# Side-chain swaps in a nanobody against a pyridoxamine 5'-phosphate oxidase domain

The target was a pyridoxamine 5'-phosphate oxidase N-terminal domain-containing protein from Actinomycetes.

Target sequence: MADDTYDPRTLIADSSLGILATIRANGLPQLSPVTTVYDRDADTVLVSMTAGRAKTVNLRRDPRAAVEFTSADGYTWATAEGAVTLTGPGTEPDGPEVDALVEYYRRGAGEHPDWDEYRSVMVSDRRVLMTLHIERVYGEKLR

Starting binder, a nanobody (VHH) of 112 residues: EVQLVESGGGLVQAGGSLRLSCVASGIDFSESILAWYRQPPGNERDWVATILEFKTEYADSVKGRFTVSRDNAKNTLYLQMNSLEPEDTATYYCWDMNSGIWGQGTLVTVSS

Predicted structure:
């Protein structure tokens, strides 16, 4: 619980780029840049990824994760930690796994100009939706 | 293996337009964070624009004149350049943040 005026969730909500940390089989962290969407009502961070990437493989084995956010000027940062659920990859363009990716896109960008094409690509890319259920948030405003 | 190939450069008069393309292979294109950079003759490589899945950011010098877009079905990143000025003369590169790989570049020359 922070005593200052800075609420780290403000930066999380205002950010579209984060660094995702996952846990490798040998216990070392694996870090990668990801596009993020914050769902305020659910208090979750959403990330789309393909099934075969290292981060995705790591999360299937160990769902503990963190996402770090840094402001453009580098003086404000936030970290969200929690457990991840993975949805997908879906094999049906009209299936519930792809529906979840459609809602993720709608939340992050609004209407896609061609939803049929979007759904098809999500299947062929083997896209998976990561949902980080935030358990802890911390950060600093450094000025 | 990751490869990025730019095309669409050429000679154009000031005030004109060009559209650059960058075709990517060996990456998960729709997930990737991609950017355009440019290197004016005899100068360092300068950031032009970055496209995340949902958001595009531009350098102040090109904002309002350049537009970045992507076509995930074709694994292609675009840079639409309008109202070109002689100071836009440079070799333009695409870059994939996730892999760190650069394309070989395409030359744009804007004559006055």
């Amino acid at each position: 619980m922070a005593d200052d005026t800075y609420d780290p969730r403000t930066l999380i909500a205002d950010s579209s780029l984060g660094i995702l940390a996952t846990i490798r089989a040998n216990g070392l962290p694996q870090l990668s840049p990801v596009t993020t969407v914050y769902d305020r009502d659910a208090d979750t961070v959403l990330v789309s990824m393909t099934a075969g990437r290292a981060k995705t493989v790591n999360l299937r084995r160990d769902p503990r994760a963190a996402v770090e956010f840094t402001s453009a000027d580098g003086y404000t940062w936030a970290t969200a930690e929690g457990a991840v659920t993975l949805t997908g990859p879906g094999t049906e363009p009209d299936g519930p796994e792809v529906d979840a990716l459609v809602e993720y896109y709608r939340r992050g960008a609004g209407e896609h100009p061609d939803w049929d094409e979007y759904r098809s690509v999500m299947v062929s890319d083997r896209r998976v939706l990561m949902t980080l259920h935030i358990e802890r948030v911390y950060g600093e405003k450094l000025r | 293996e990751v490869q990025l190939v730019e095309s669409g450069g050429g000679l154009v008069q000031a005030g004109g337009s060009l559209r650059l393309s960058c075709v990517a292979s060996g990456i998960d294109f729709s997930e990737s964070i991609l950017a355009w950079y440019r290197q004016p003759p005899g100068n360092e490589r300068d950031w032009v624009a970055t496209i995340l899945e949902f958001k595009t950011e531009y350098a102040d010098s090109v904002k309002g004149r350049f537009t970045v877009s992507r076509d995930n079905a074709k694994n292609t990143l675009y840079l639409q350049m309008n109202s070109l000025e002689p100071e836009d003369t440079a070799t333009y590169y695409c870059w994939d943040m996730n892999s760190g790989i650069w394309g070989q570049g395409t030359l744009v020359t804007v004559s006055s």

Numbering runs sequentially along each chain and follows no antibody scheme. The site centered on target strands carrying L17, P33, V34, T35, V37, S48, M49, T50 and R127. Around them lay S16 and R53 in loops, and helical residues including K55, Y104, Y105, G108, A109 and D125. Of the nanobody's binding loops, CDR1 reached the region around target T50, CDR2 lay across T35 and the tyrosines, and CDR3 met P33.

All structures and changes in binding described here were computed by a model assessing predicted interfaces, and none was measured. Each variant was made from, and compared with, the best design so far, called the reference.

Variant 1. E31I replaced a CDR1 glutamate that had rested against target M49, hydrogen-bonded to the T50 backbone and formed salt bridges with target R53 and K55. The variant ranked far better and became the reference. I31 nestled against target S48, M49 and R127. Elsewhere, binder S30 lost its hydrogen bond to target D125, and binder E53 its salt bridge to R127. A charged group pays to shed water on binding, so nonpolar packing here was probably worth more than the polar contacts given up.

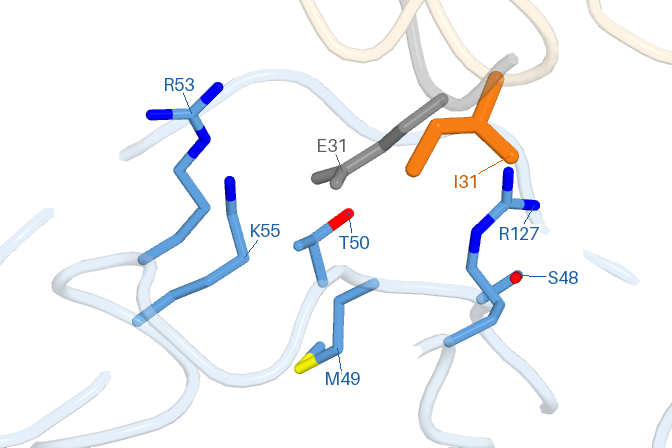
E31I with target S48, M49, T50, R53, K55 and R127; in close-ups the old side chain is gray, the new one orange and target residues blue. Each close-up shows one of several predicted models, with close polar atoms joined by dashes; some don't hold up in repeat predictions, and the text doesn't count them.

Variant 2. D28E+I31Y changed two CDR1 residues. D28 had touched and hydrogen-bonded to target T50 while pairing with the charge of target R53, and I31 had lain against S48, M49 and R127. The pair was predicted to be strongly deleterious and was dropped. The binder could not be placed reliably, so there were no new contacts to interpret. Tyrosine may have been too bulky, but the two effects could not be separated.

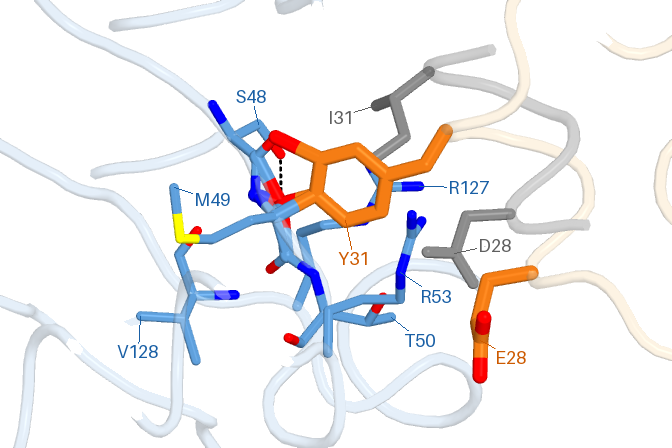
D28E+I31Y with target S48, M49, T50, R53 and R127.

Variant 3. D28T+I31D altered the same positions, the aspartate by target T50 and R53 and the isoleucine by S48, M49 and R127. The modelled interface deteriorated sharply, and the reference stayed. T28 leaned on target T50 and D125, while D31 hydrogen-bonded to T50 and formed a salt bridge with target R53. Both links that binder S30 and E53 had lost in variant 1 returned. These polar gains apparently could not repay the loss of the isoleucine's packing, the D28 salt bridge, or both.

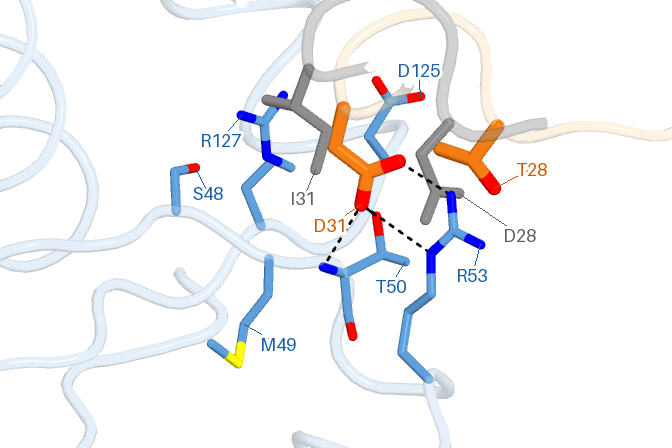
D28T+I31D with target S48, M49, T50, R53, D125 and R127.

Variant 4. F54L exchanged a CDR2 ring that had contacted target T35, V37, Y104, Y105, G108 and A109. The swap was predicted to be neutral and was not kept. L54 reached the same residues except V37. Binder S30 regained its bond to target D125, and binder E53 recovered its salt bridge to R127 but left T35. This patch seemed to accept a nonpolar side chain without requiring an aromatic one.

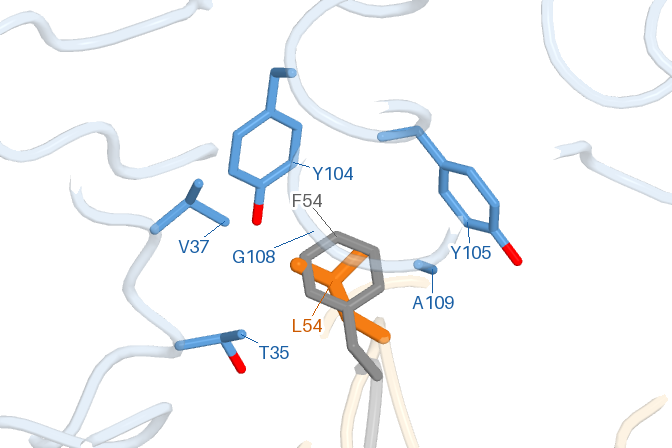
F54L with target T35, V37, Y104, Y105, G108 and A109.

Variant 5. L52R put arginine in place of a CDR2 leucine that had sat against target S16 and L17. It ranked worse, leaving the reference unchanged. R52 hydrogen-bonded to target S16, including its backbone, and binder S30 bonded to D125. However, binder I33 came away from target P33 and V34, and binder E53 from T35. The long, charged side chain probably cost more in neighboring packing than its hydrogen bonds returned.

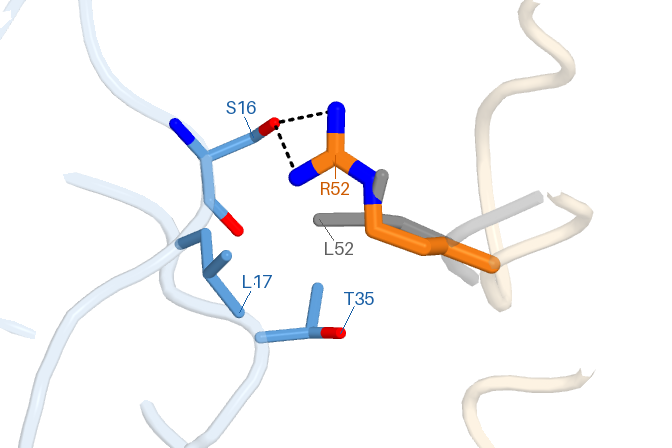
L52R with target S16, L17 and T35.

Variant 6. E53R reversed the charge of a CDR2 glutamate that had touched target T35 and Y104 and hydrogen-bonded to the latter. The variant ranked far worse and was discarded. No dependable binding geometry emerged. One plausible cause was a larger, positive side chain near target R127, with which the glutamate had paired in the starting design.

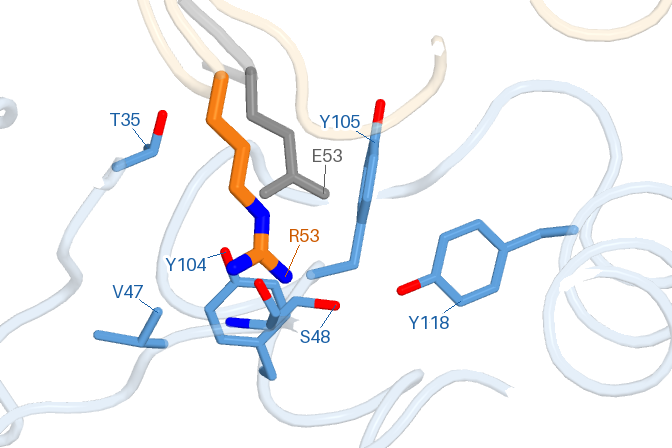
E53R, laid onto the earlier design's pose, with target T35, V47, S48, Y104, Y105 and Y118.

Variant 7. N98E replaced a CDR3 asparagine that, in the reference, had only grazed target S32 and P33. The modelled interface improved, and this design, carrying E31I+N98E, became the reference. E98 lay against target P33 and formed a salt bridge with target K55. That lysine had lost its partner when binder E31 was replaced, so the gain likely came from supplying a negative charge from another loop while leaving I31 in place.

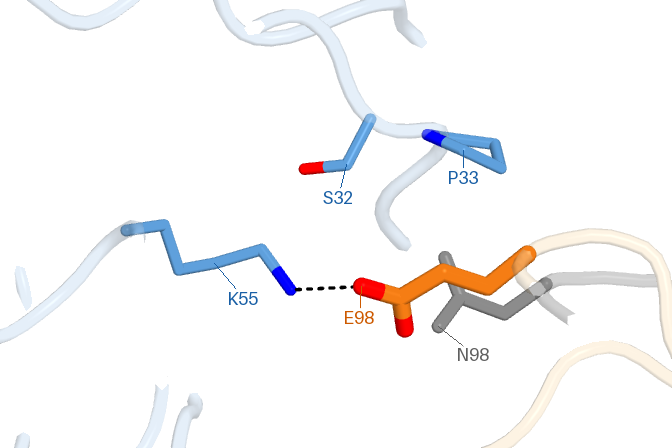
N98E with target S32, P33 and K55.

Variant 8. D28E lengthened the CDR1 acid that had engaged target T50 and R53 by one methylene group. This was predicted to be deleterious, so D28 stayed. E28 kept the hydrogen bond, the T50 packing and the salt bridge, and it also pressed against target R53. The contacts did not explain the decline, although a more flexible side chain may cost more to hold still.

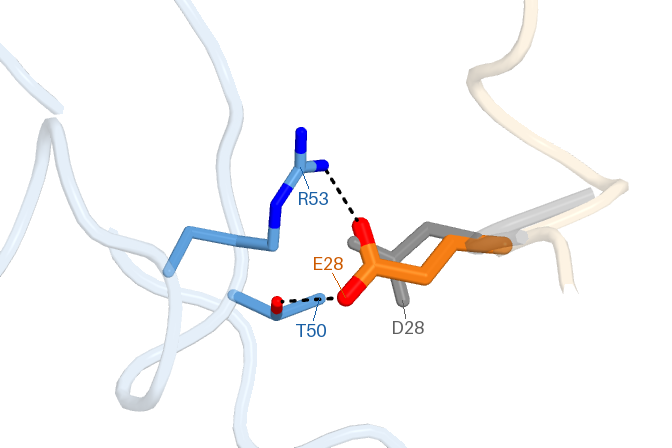
D28E with target T50 and R53.

Variant 9. L52N introduced a small amide where leucine had met target S16 and L17. The ranking hardly moved, and the reference was retained. N52 hydrogen-bonded to target S16 and touched T35, while binder E53 lost its own T35 contact. Giving up the leucine's packing for these interactions appeared to be an even trade. Unlike arginine, asparagine left the contacts of binder I33 intact.

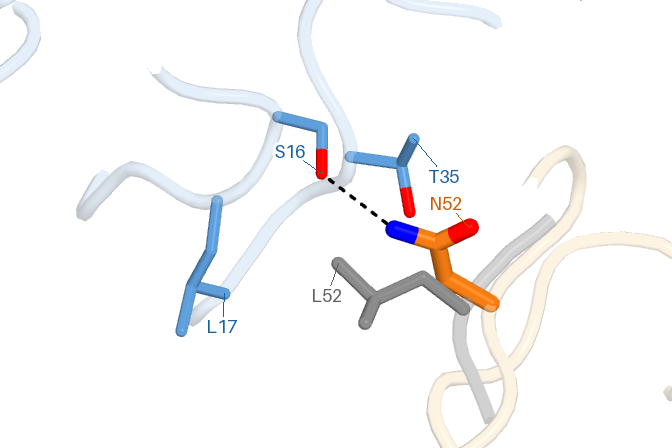
L52N with target S16, L17 and T35.

Variant 10. I31Q placed an uncharged polar side chain where isoleucine had contacted target S48, M49 and R127. The modelled interface deteriorated greatly, and I31 was kept. Q31 touched M49 and hydrogen-bonded to its backbone but no longer packed against S48 or R127, and binder S30 regained its bond to target D125. The result suggested that polarity suited this spot poorly even without a charge.

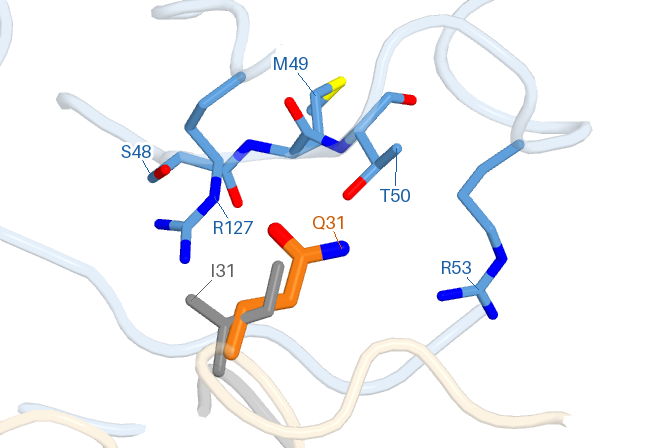
I31Q with target S48, M49, T50, R53 and R127.

Variant 11. G26S added a small side chain at a CDR1 position that had made no consistent contact with the target. It was predicted to be neutral and was not carried forward. S26 found no steady partner either, presumably because it lay outside the binding surface.

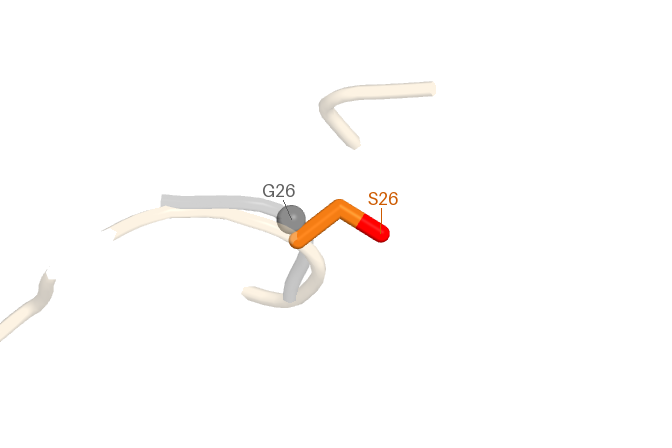
G26S, with no target residue close enough to be drawn.

Variant 12. I31G removed the side chain that had rested on target S48, M49 and R127. The variant ranked far worse and was set aside. G31 merely brushed target T35 and R127. Binder D28 gained a salt bridge to R127, binder S30 switched its hydrogen bond from R127 to D125, and framework D71 came near the like-charged target E117. Since glycine has no polar side chain to bury, the isoleucine's advantage probably also depended on filling space.

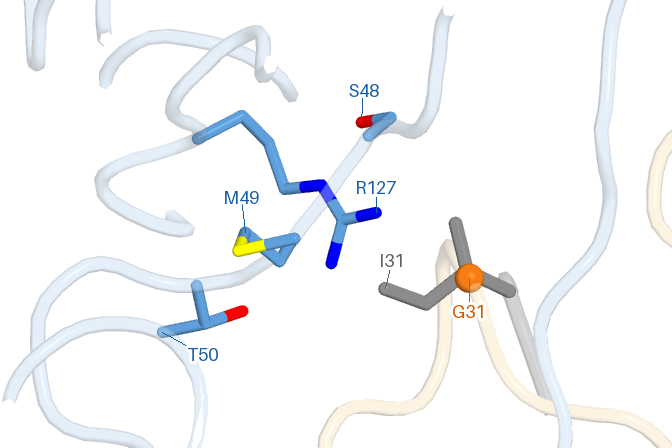
I31G with target S48, M49, T50 and R127.

Variant 13. S30G+L52I changed a CDR1 serine that had hydrogen-bonded to target R127 and the CDR2 leucine beside target S16 and L17. Together they were predicted to be deleterious, and neither was adopted. G30 scarcely reached R127, and I52 held on to S16 alone. Binder I33 picked up target L17, while binder E53 lost T35. The missing serine bond or the altered branching at position 52 could each have contributed.

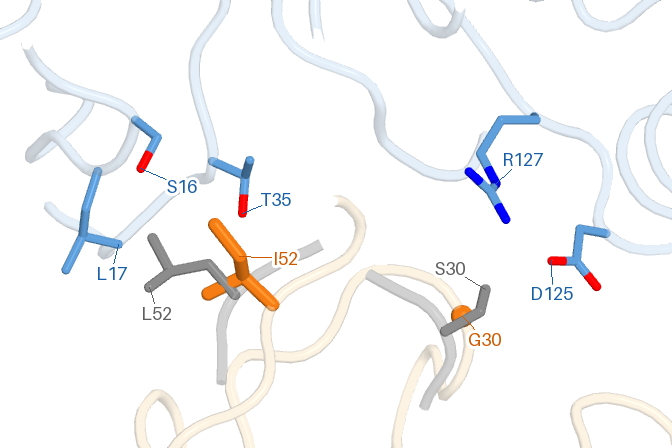
S30G+L52I with target S16, L17, T35, D125 and R127.

Variant 14. D28Y+E53Q replaced two binder acids, the first previously against target T50 and R53, the second against T35 and Y104. The variant ranked far worse, and the reference stood. Its placement on the target was too uncertain to assign contacts. Removing two negative charges near target arginines may have spoiled the electrostatic match, though neither swap was tried alone.

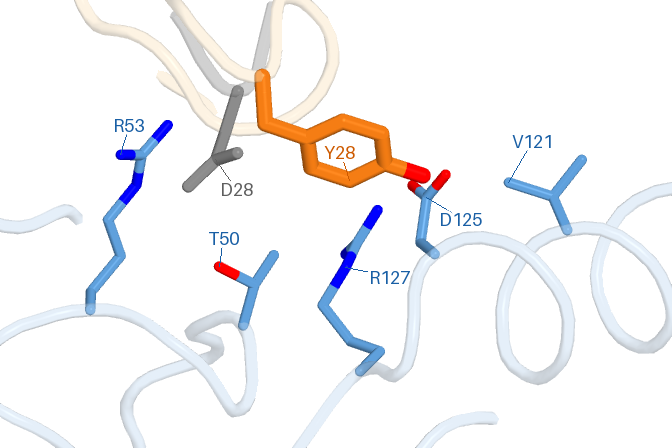
D28Y, with the variant laid onto the earlier design's pose, beside target T50, R53, V121, D125 and R127.

Variant 15. L52N+F54V combined two CDR2 swaps, at the leucine by target S16 and L17 and the phenylalanine by T35, V37, Y104, Y105, G108 and A109. The combination was predicted to be beneficial and became the reference. N52 hydrogen-bonded to target S16, now including its backbone, and touched T35. V54 kept T35, V37, G108 and A109 but left the tyrosines. Binder E53 traded T35 for Y105, binder K55 settled against S16, and binder S30 regained D125, while I31 lost S48. Because L52N alone had been neutral on the same reference, the gain seemed to need F54V, by itself or in cooperation with N52. The smaller valine may have let the loop reseat.

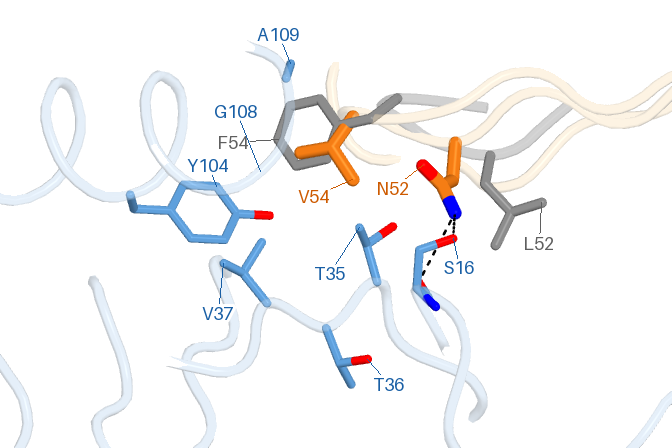
L52N+F54V with target S16, T35, V37, Y104, G108 and A109.

The best design overall was variant 15, which carried E31I+L52N+F54V+N98E. It ranked far better than the start, and its interface was predicted with confidence.

Final sequence: EVQLVESGGGLVQAGGSLRLSCVASGIDFSISILAWYRQPPGNERDWVATINEVKTEYADSVKGRFTVSRDNAKNTLYLQMNSLEPEDTATYYCWDMESGIWGQGTLVTVSS

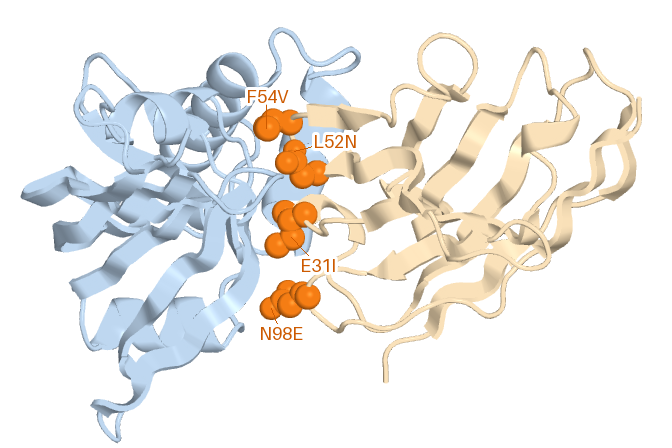
The whole final complex, with the target pale blue, the binder pale orange and side chains that differ from the start as orange spheres.

For this target, the predictions most clearly favored a medium-sized nonpolar side chain at binder position 31, against target M49 and R127. Isoleucine far outranked glutamate, glutamine and glycine there. Around it, they favored acids facing the target's positive charges. In the final model, binder D28 paired with target R53, binder E53 with target R127, and binder E98 with target R53 and K55. Binder S30 added hydrogen bonds to target D125 and R127, and binder I33 and M97, which were never varied, covered target P33. In CDR2, the preferred pairing was a small hydrogen-bonding asparagine at 52, beside target S16, with a compact nonpolar valine at 54, over T35, V37, G108 and A109.

The predictions argued against making position 31 polar or empty, lengthening the acid at 28, and putting arginine at binder position 52 or 53. They also gave little reason to add hydrogen bonds or salt bridges at the expense of the packing made by binder I31 and I33.